The target is an N-acetyltransferase domain-containing protein from Actinomycetes.

Target sequence: MSDAPPEQDGSGGGTGNGHPAYEISTDPARLDVDRLHRWLSTDAYWALGRSRDALERALAGSLNFGVYEIGSGSADGGGAQLAYARVITDGATFAWLCDVYVDRAARGRGIGSALVAAVRAHLAPYGLRRIALVTADAHEVYGKHGFTLLTDPALWMTWEAD

Starting minibinder sequence: GAEEIAEELKELAQERYEELVAEIREAAAARRAAGEDPEDVEADEQRELRYAKRVLVQKIKLVEKWYRKGRLENPDDKDELLDFVSQ

A model of the two together, with the target as the first chain:
Amino acid sequence: MSDAPPEQDGSGGGTGNGHPAYEISTDPARLDVDRLHRWLSTDAYWALGRSRDALERALAGSLNFGVYEIGSGSADGGGAQLAYARVITDGATFAWLCDVYVDRAARGRGIGSALVAAVRAHLAPYGLRRIALVTADAHEVYGKHGFTLLTDPALWMTWEAD
Amino acid sequence: GAEEIAEELKELAQERYEELVAEIREAAAARRAAGEDPEDVEADEQRELRYAKRVLVQKIKLVEKWYRKGRLENPDDKDELLDFVSQ
Repeated sequence: MSDAPPEQDGSGGGTGNGHPAYEISTDPARLDVDRLHRWLSTDAYWALGRSRDALERALAGSLNFGVYEIGSGSADGGGAQLAYARVITDGATFAWLCDVYVDRAARGRGIGSALVAAVRAHLAPYGLRRIALVTADAHEVYGKHGFTLLTDPALWMTWEAD
Repeated sequence: GAEEIAEELKELAQERYEELVAEIREAAAARRAAGEDPEDVEADEQRELRYAKRVLVQKIKLVEKWYRKGRLENPDDKDELLDFVSQ
């Protein structure tokens, strides 16, 4: 089960508050898997203790969005990864948005909102009937991007591991 | 025994939570001193505090699961588990 970001949306993107610019990419080669594993396994309350193996299997089966700092002075042009989101989808009917996480040092820059917007934009051509997610307390963030509470929760069922 | 280890792990998770709360409040105070919009800073601070509490709750549940599954009976695992809960 996945959850929404702890993002504290400052409504600014890019460089508006003295921070370097950032960019969003679905290129899996750019993922900092060590950093991502540390984030999710130790600080994402929905994913605490997730093994490296489970993470790698999830990445392989998903569409992965990373957010990267631009202009950090790196010789290879790559900046530190600042955030992540994962989408499970068949590309046609349904998507599950999960594992949305913003580095604690990068919060307050509007990155979580920009990331959700990028996910919506990427998925828009797919013509999906539904994009679903769960969140404990980021309803306002996702609401700004068109997500709503379930109209009829009684139609939804889960199997829960013990 | 395993019960003592479980209690020690929960205490360390609590200590880490309290450190994180202090860090969150200090960062919010710095943003206020820098002149950021007080309503934005307050909303962000409260959201981060709630998130930190959820991490603590889930760490405690994980320690209880380790106890139930017998993982805490092996003293060789203790340092690894201490490190994990202290993150």

Every structure and binding outcome described here is a computed prediction, not a measurement.

## Design 1: D44S

Is the binder predicted to bind the target better with D44S?

Result: No, about the same. On the binder's second helix, Asp44 only grazes the target's Gln8 and Asp9, and serine makes no lasting contact. Little seems to be lost or gained, and the starting design remains the running best.

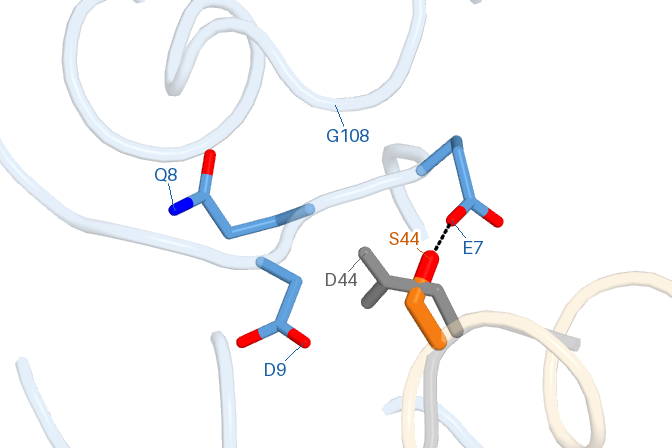
D44S near target Gln8 and Asp9, with the old side chain gray, the new one orange and target residues blue. Throughout, dashed lines are the polar contacts of just the one model drawn; some don't hold up in repeat predictions, and the text doesn't count them.

## Design 2: E48Y

Up, down, or flat: predicted binding after E48Y?

Result: Down, sharply. Glu48, on the same helix, rests against target Gln8, whereas the tyrosine variant cannot be placed reliably on the target. The bulky ring or the loss of negative charge could be responsible.

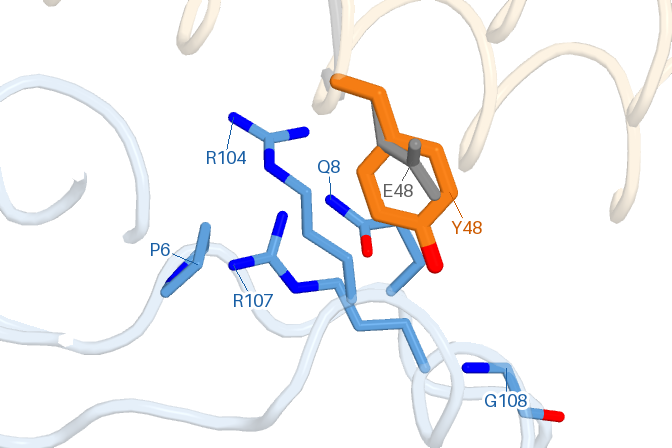
E48Y overlaid on the earlier pose, with target Gln8, Arg104 and Arg107.

## Design 3: L62R+F84V+Q87K

Does L62R+F84V+Q87K help or hurt predicted binding?

Result: Hurts, badly. Binder Phe84, on the third helix, covers target Thr42, Leu48 and Gly49. The binder's Leu62 brushes the last two, and its terminal Gln87 meets Thr42. The variant has no convincing placement, perhaps because it shrinks a hydrophobic contact and puts positive charges around it.

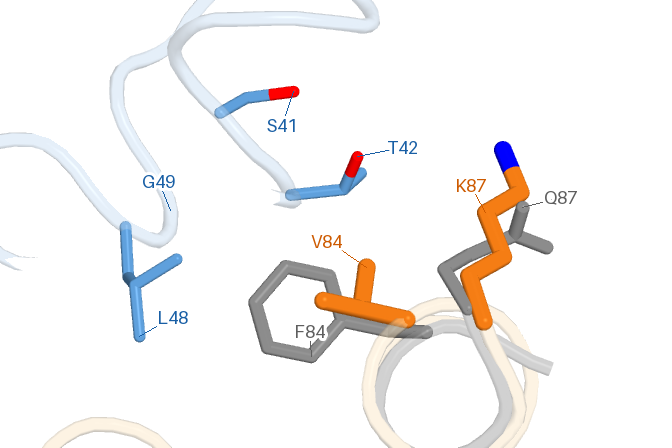
F84V and Q87K overlaid on the earlier pose, with target Thr42, Leu48 and Gly49.

## Design 4: R50K+R54W

Is tighter binding expected with R50K+R54W?

Result: No, far worse. Both arginines, on the binder's second helix, form salt bridges with target Asp137, and Arg54 also lies against target Tyr45 and Ala136. No dependable complex emerges afterward. Lysine keeps its charge with less reach and tryptophan has none, so the pairing with Asp137 plausibly suffers.

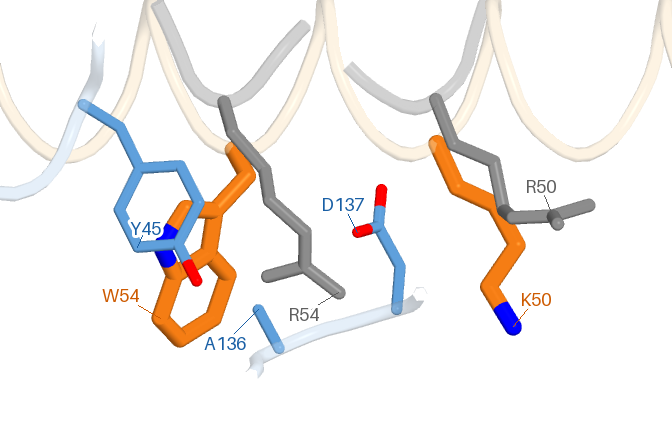
R50K and R54W with target Tyr45, Ala136 and Asp137.

## Design 5: E48S+K59E

Does modelled binding go up, go down, or stay flat after E48S+K59E?

Result: Down, a long way. Binder Glu48 and Lys59 touch target Gln8 and Leu48, respectively, but the variant's position is uncertain. Either shortening the first side chain or reversing the second's charge could explain the drop.

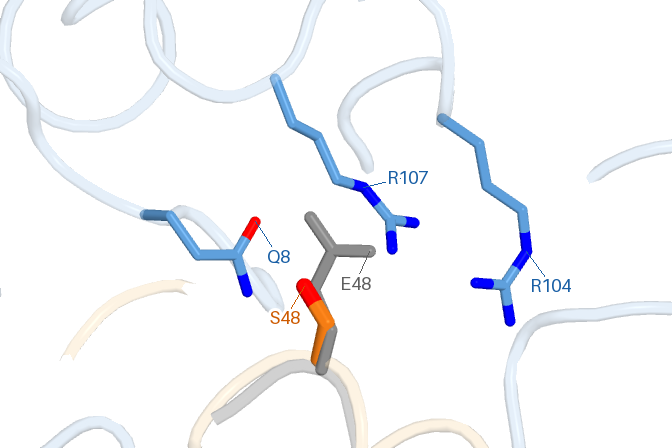
E48S superimposed on the earlier pose, with target Gln8, Arg104 and Arg107.

## Design 6: R54Y+L62V

Is R54Y+L62V predicted to help or hurt binding?

Result: Hurts, severely, with no trustworthy bound arrangement. Tyrosine cannot reproduce binder Arg54's salt bridge to target Asp137. That seems the likelier cause, since binder Leu62 only skims target Leu48 and Gly49, though neither mutation is tested alone.

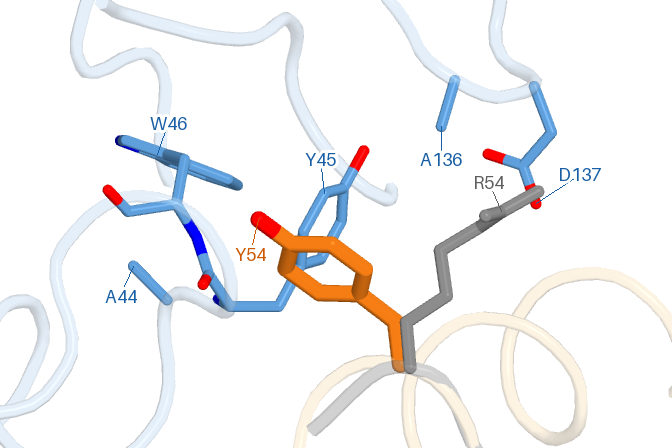
R54Y superimposed on the earlier pose, with target Tyr45, Ala136 and Asp137.

## Design 7: R47N+R54K

Does predicted binding improve with R47N+R54K?

Result: No, it is worse, and the new contacts are uncertain. Asparagine replaces binder Arg47, which leans on target Gln8. Lysine keeps position 54 positive but may not match arginine's broad, flat tip beside target Tyr45 and Asp137.

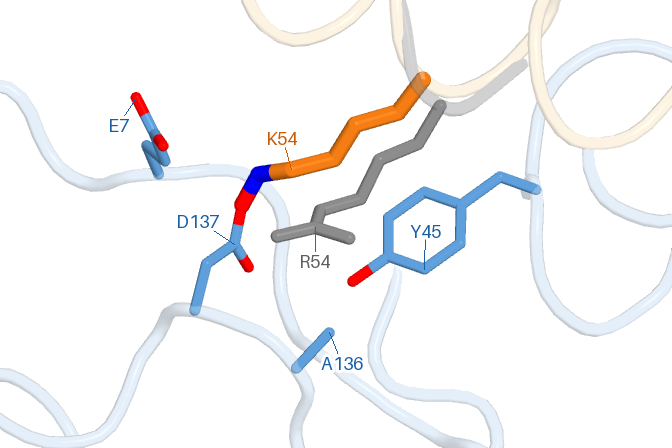
R54K with target Tyr45, Ala136 and Asp137.

## Design 8: Y51F+R54G

Up, down, or flat: computed binding after Y51F+R54G?

Result: Down, steeply. Binder Tyr51 nestles among target Pro6, Asp43, Tyr45 and Trp46, hydrogen bonding to the Asp43 backbone. Phenylalanine lacks the hydroxyl for that bond, while glycine removes binder Arg54's side chain and tends to loosen helices. Any of these could explain why no clear binding mode appears.

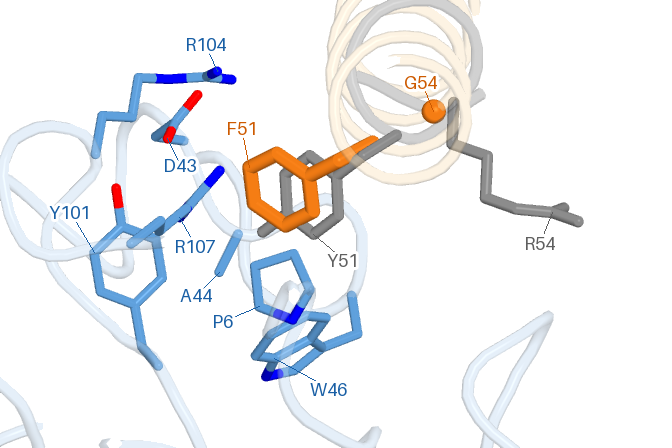
Y51F and R54G laid over the earlier pose, with target Pro6, Asp43 and Trp46.

## Design 9: R47L+R54I+Q58L

Does R47L+R54I+Q58L help or hurt modelled binding?

Result: Hurts, greatly, leaving no reliable complex. Binder Gln58 lies against target Tyr45 and Leu48, while the two arginines reach target Gln8 and Asp137. Hydrocarbon side chains offer neither hydrogen bonds nor salt bridges, which suggests this face needs some polar chemistry.

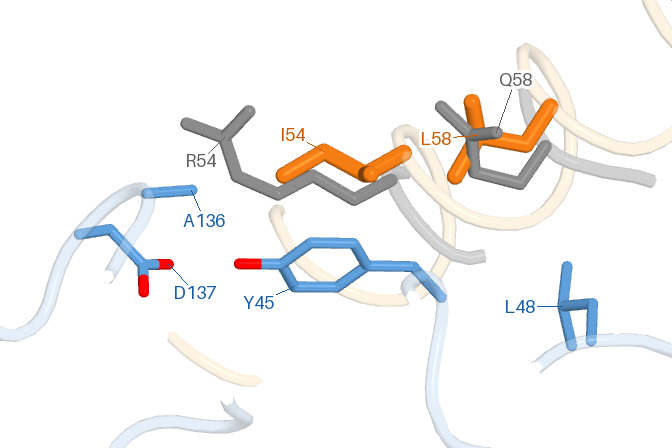
R54I and Q58L with target Tyr45, Leu48 and Asp137.

## Design 10: L20E+K59V

Is the binder expected to bind better with L20E+K59V?

Result: No, worse. Leu20, on the binder's first helix, touches target Arg104, and binder Lys59 meets target Leu48. Glutamate could suit the arginine, but valine is short and poorly suited to helices. With the variant's placement unsettled, the cause stays open.

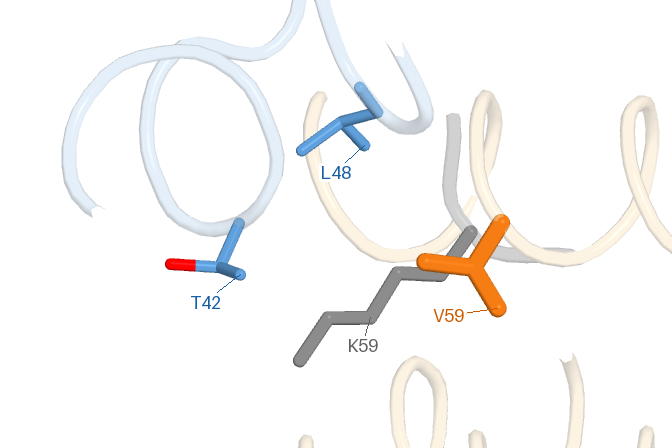
K59V with target Thr42 and Leu48.

## Design 11: L20D

Up, down, or flat: predicted binding after L20D?

Result: Up. Binder Leu20's contact with target Arg104 disappears and aspartate finds no steady partner, so the contacts do not explain the gain. Longer-range attraction to the arginine is one possibility. L20D is carried forward in the new running best.

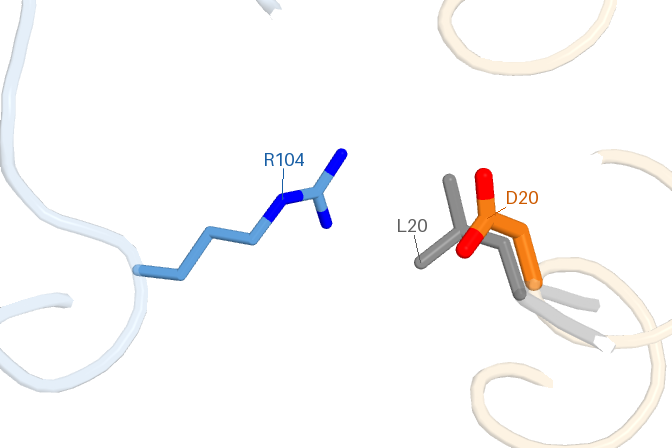
L20D with target Arg104.

## Design 12: D44F+Q58N+F84I

Does adding D44F+Q58N+F84I help or hurt predicted binding?

Result: Helps. Binder Phe44 lies against target Arg107 and Gly108, where aspartate scarcely reached the target. Binder Asn58 gives up glutamine's contact with target Leu48 but stays on Tyr45 and hydrogen bonds to its backbone. Binder Ile84 keeps target Gly49 and loses Ser41.

The binder also shifts, pairing its Glu48 with target Arg107 and bringing its Leu62 onto target Leu48. No single mutation can take the credit, and all three join the running best.

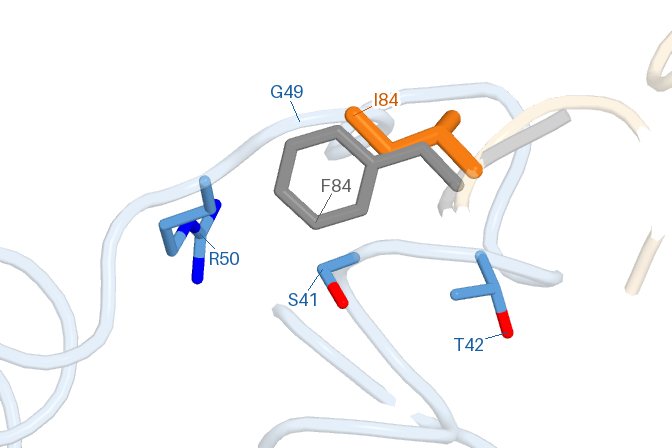
F84I with target Ser41, Thr42 and Gly49.

## Design 13: E48M+Y51Q

Is modelled binding better with E48M+Y51Q?

Result: No, far worse. Binder Met48 touches target Pro6 and Arg107 but cannot keep the salt bridge to the latter. Binder Gln51 meets only Pro6, giving up tyrosine's contacts with target Tyr45 and Trp46 and its bond to the Asp43 backbone. Both losses may matter.

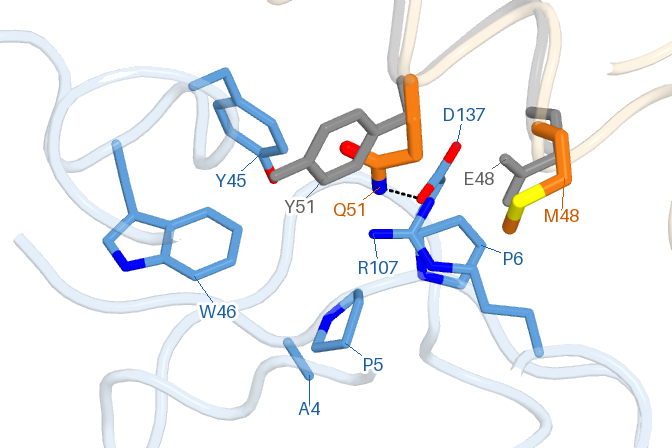
E48M and Y51Q with target Pro6, Tyr45, Trp46 and Arg107.

## Design 14: V55I+N58I

Up, down, or flat: expected binding after V55I+N58I?

Result: Down, heavily. Binder Ile55 adds target Asp43 to valine's contact with Tyr45, while binder Ile58 reaches target Leu48 but loses the hydrogen bond to Tyr45. The binder shifts, and its Phe44, Tyr51 and Lys59 leave target Gly108, Trp46 and Leu48, respectively. Extra hydrophobic contact apparently does not repay those losses.

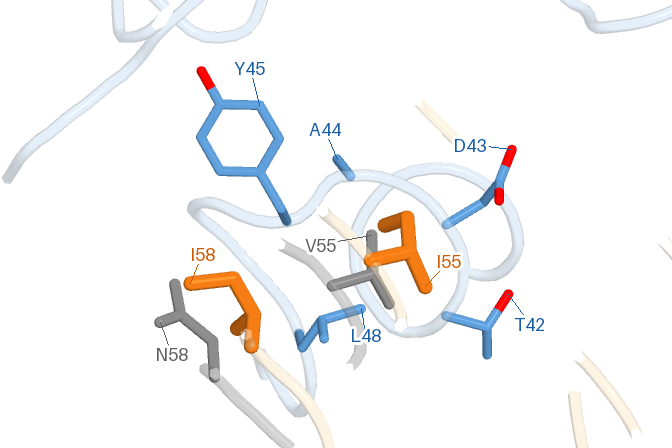
V55I and N58I with target Asp43, Tyr45 and Leu48.

## Design 15: K69R

Does K69R help or hurt computed binding?

Result: Neither. Binder Lys69 grazes the target's terminal Asp162, and arginine hydrogen bonds to its backbone. A bond to a chain end may be too exposed or mobile to add much. The running best keeps lysine.

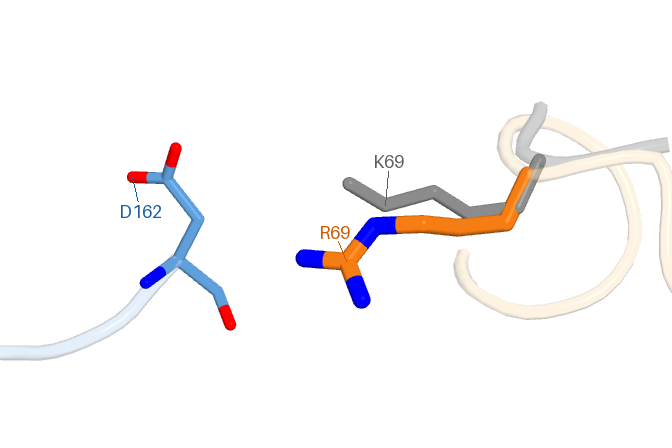
K69R with target Asp162.

## Design 16: V55K+Q87N

Is the binder predicted to bind better with V55K+Q87N?

Result: Yes, far better. Binder Lys55 retains valine's contact with target Tyr45 and adds a salt bridge to Asp43, despite the nearby positive charge of target Arg104. Binder Asn87 still touches target Thr42 and now hydrogen bonds to its side chain and backbone.

Elsewhere, binder Glu48 replaces Asp20 as the partner of target Arg104. Binder Arg50 and Ile84 settle against target Asp137 and Leu48, while binder Phe44 leaves target Arg107 and Gly108. The new polar contacts plausibly drive the gain, and both mutations enter the running best.

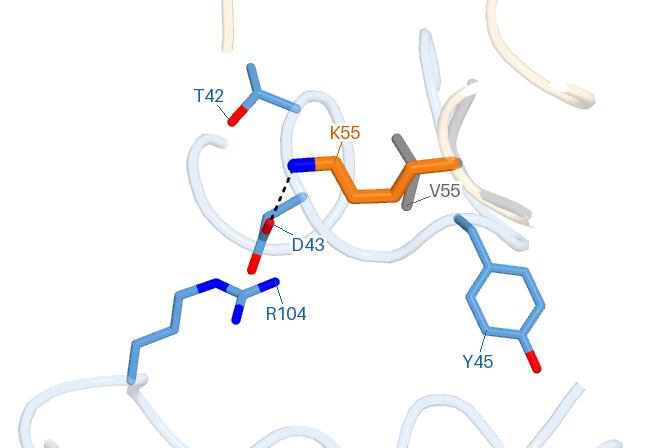
V55K with target Asp43, Tyr45 and Arg104.

## Design 17: R47E+K55V+D79A

Up, down, or flat: predicted binding after R47E+K55V+D79A?

Result: Down, sharply. Restoring binder Val55 removes the bridge to target Asp43. Binder residue 47 moves from target Pro6 to Gln8, while residue 79 has no lasting contact either way. Binder Arg50 also loses target Asp137, and rearranged bridges to target Arg104 and Arg107 apparently cannot compensate. This fits a role for Lys55, though the charge reversal at 47 may contribute.

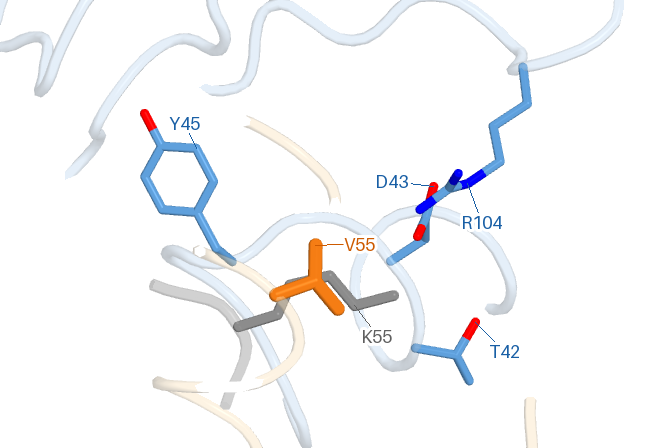
K55V with target Asp43, Tyr45 and Arg104.

## Design 18: K59E+E80D

Does K59E+E80D help or hurt modelled binding?

Result: Hurts, badly. Binder Glu59 rests on target Leu48, which lysine only brushed, and binder residue 80 has no steady contact before or after. Binder Lys55 loses target Tyr45, but other contacts form, so the size of the drop is not well explained. Both designs containing K59E fare far worse, casting suspicion on that mutation without isolating it.

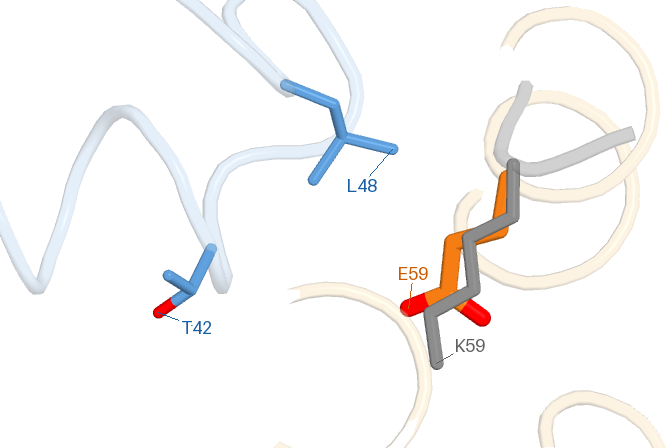
K59E with target Thr42 and Leu48.

## What the target wants

Design 16 is the best overall. It carries L20D+D44F+V55K+Q58N+F84I+Q87N and is predicted to bind far better than the start, with a confidently modelled interface.

Final sequence: GAEEIAEELKELAQERYEEDVAEIREAAAARRAAGEDPEDVEAFEQRELRYAKRKLVNKIKLVEKWYRKGRLENPDDKDELLDIVSN

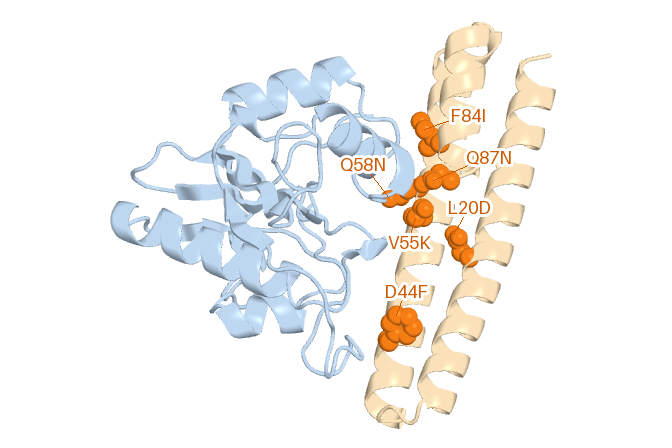
The final complex, with the target pale blue, the binder pale orange and side chains that differ from the start as orange spheres.

The predictions favor a second helix that combines packing with polar bonds around target Tyr45. On the binder, that means a hydroxyl-bearing aromatic at 51 and a short amide at 58, bonding to the backbones of target Asp43 and Tyr45. Long positive side chains suit 50, 54 and 55: Arg50 pairs with target Asp137, Arg54 lies on target Tyr45 and Ala136, and Lys55 pairs with target Asp43.

Around this center, the predictions favor acids at binder positions 20 and 48 toward target Arg104, and hydrophobic side chains at 62 and 84 against target Leu48. Binder Arg47 rests on target Pro6, binder Asp83 pairs with target Arg38, and binder Asn87 hydrogen bonds to target Thr42.

They disfavor replacing the binder's Glu48, Tyr51 or Arg54, making position 58 hydrophobic, or making 59 acidic. Of these cautions, only the one for Glu48 has the support of a mutation tested alone.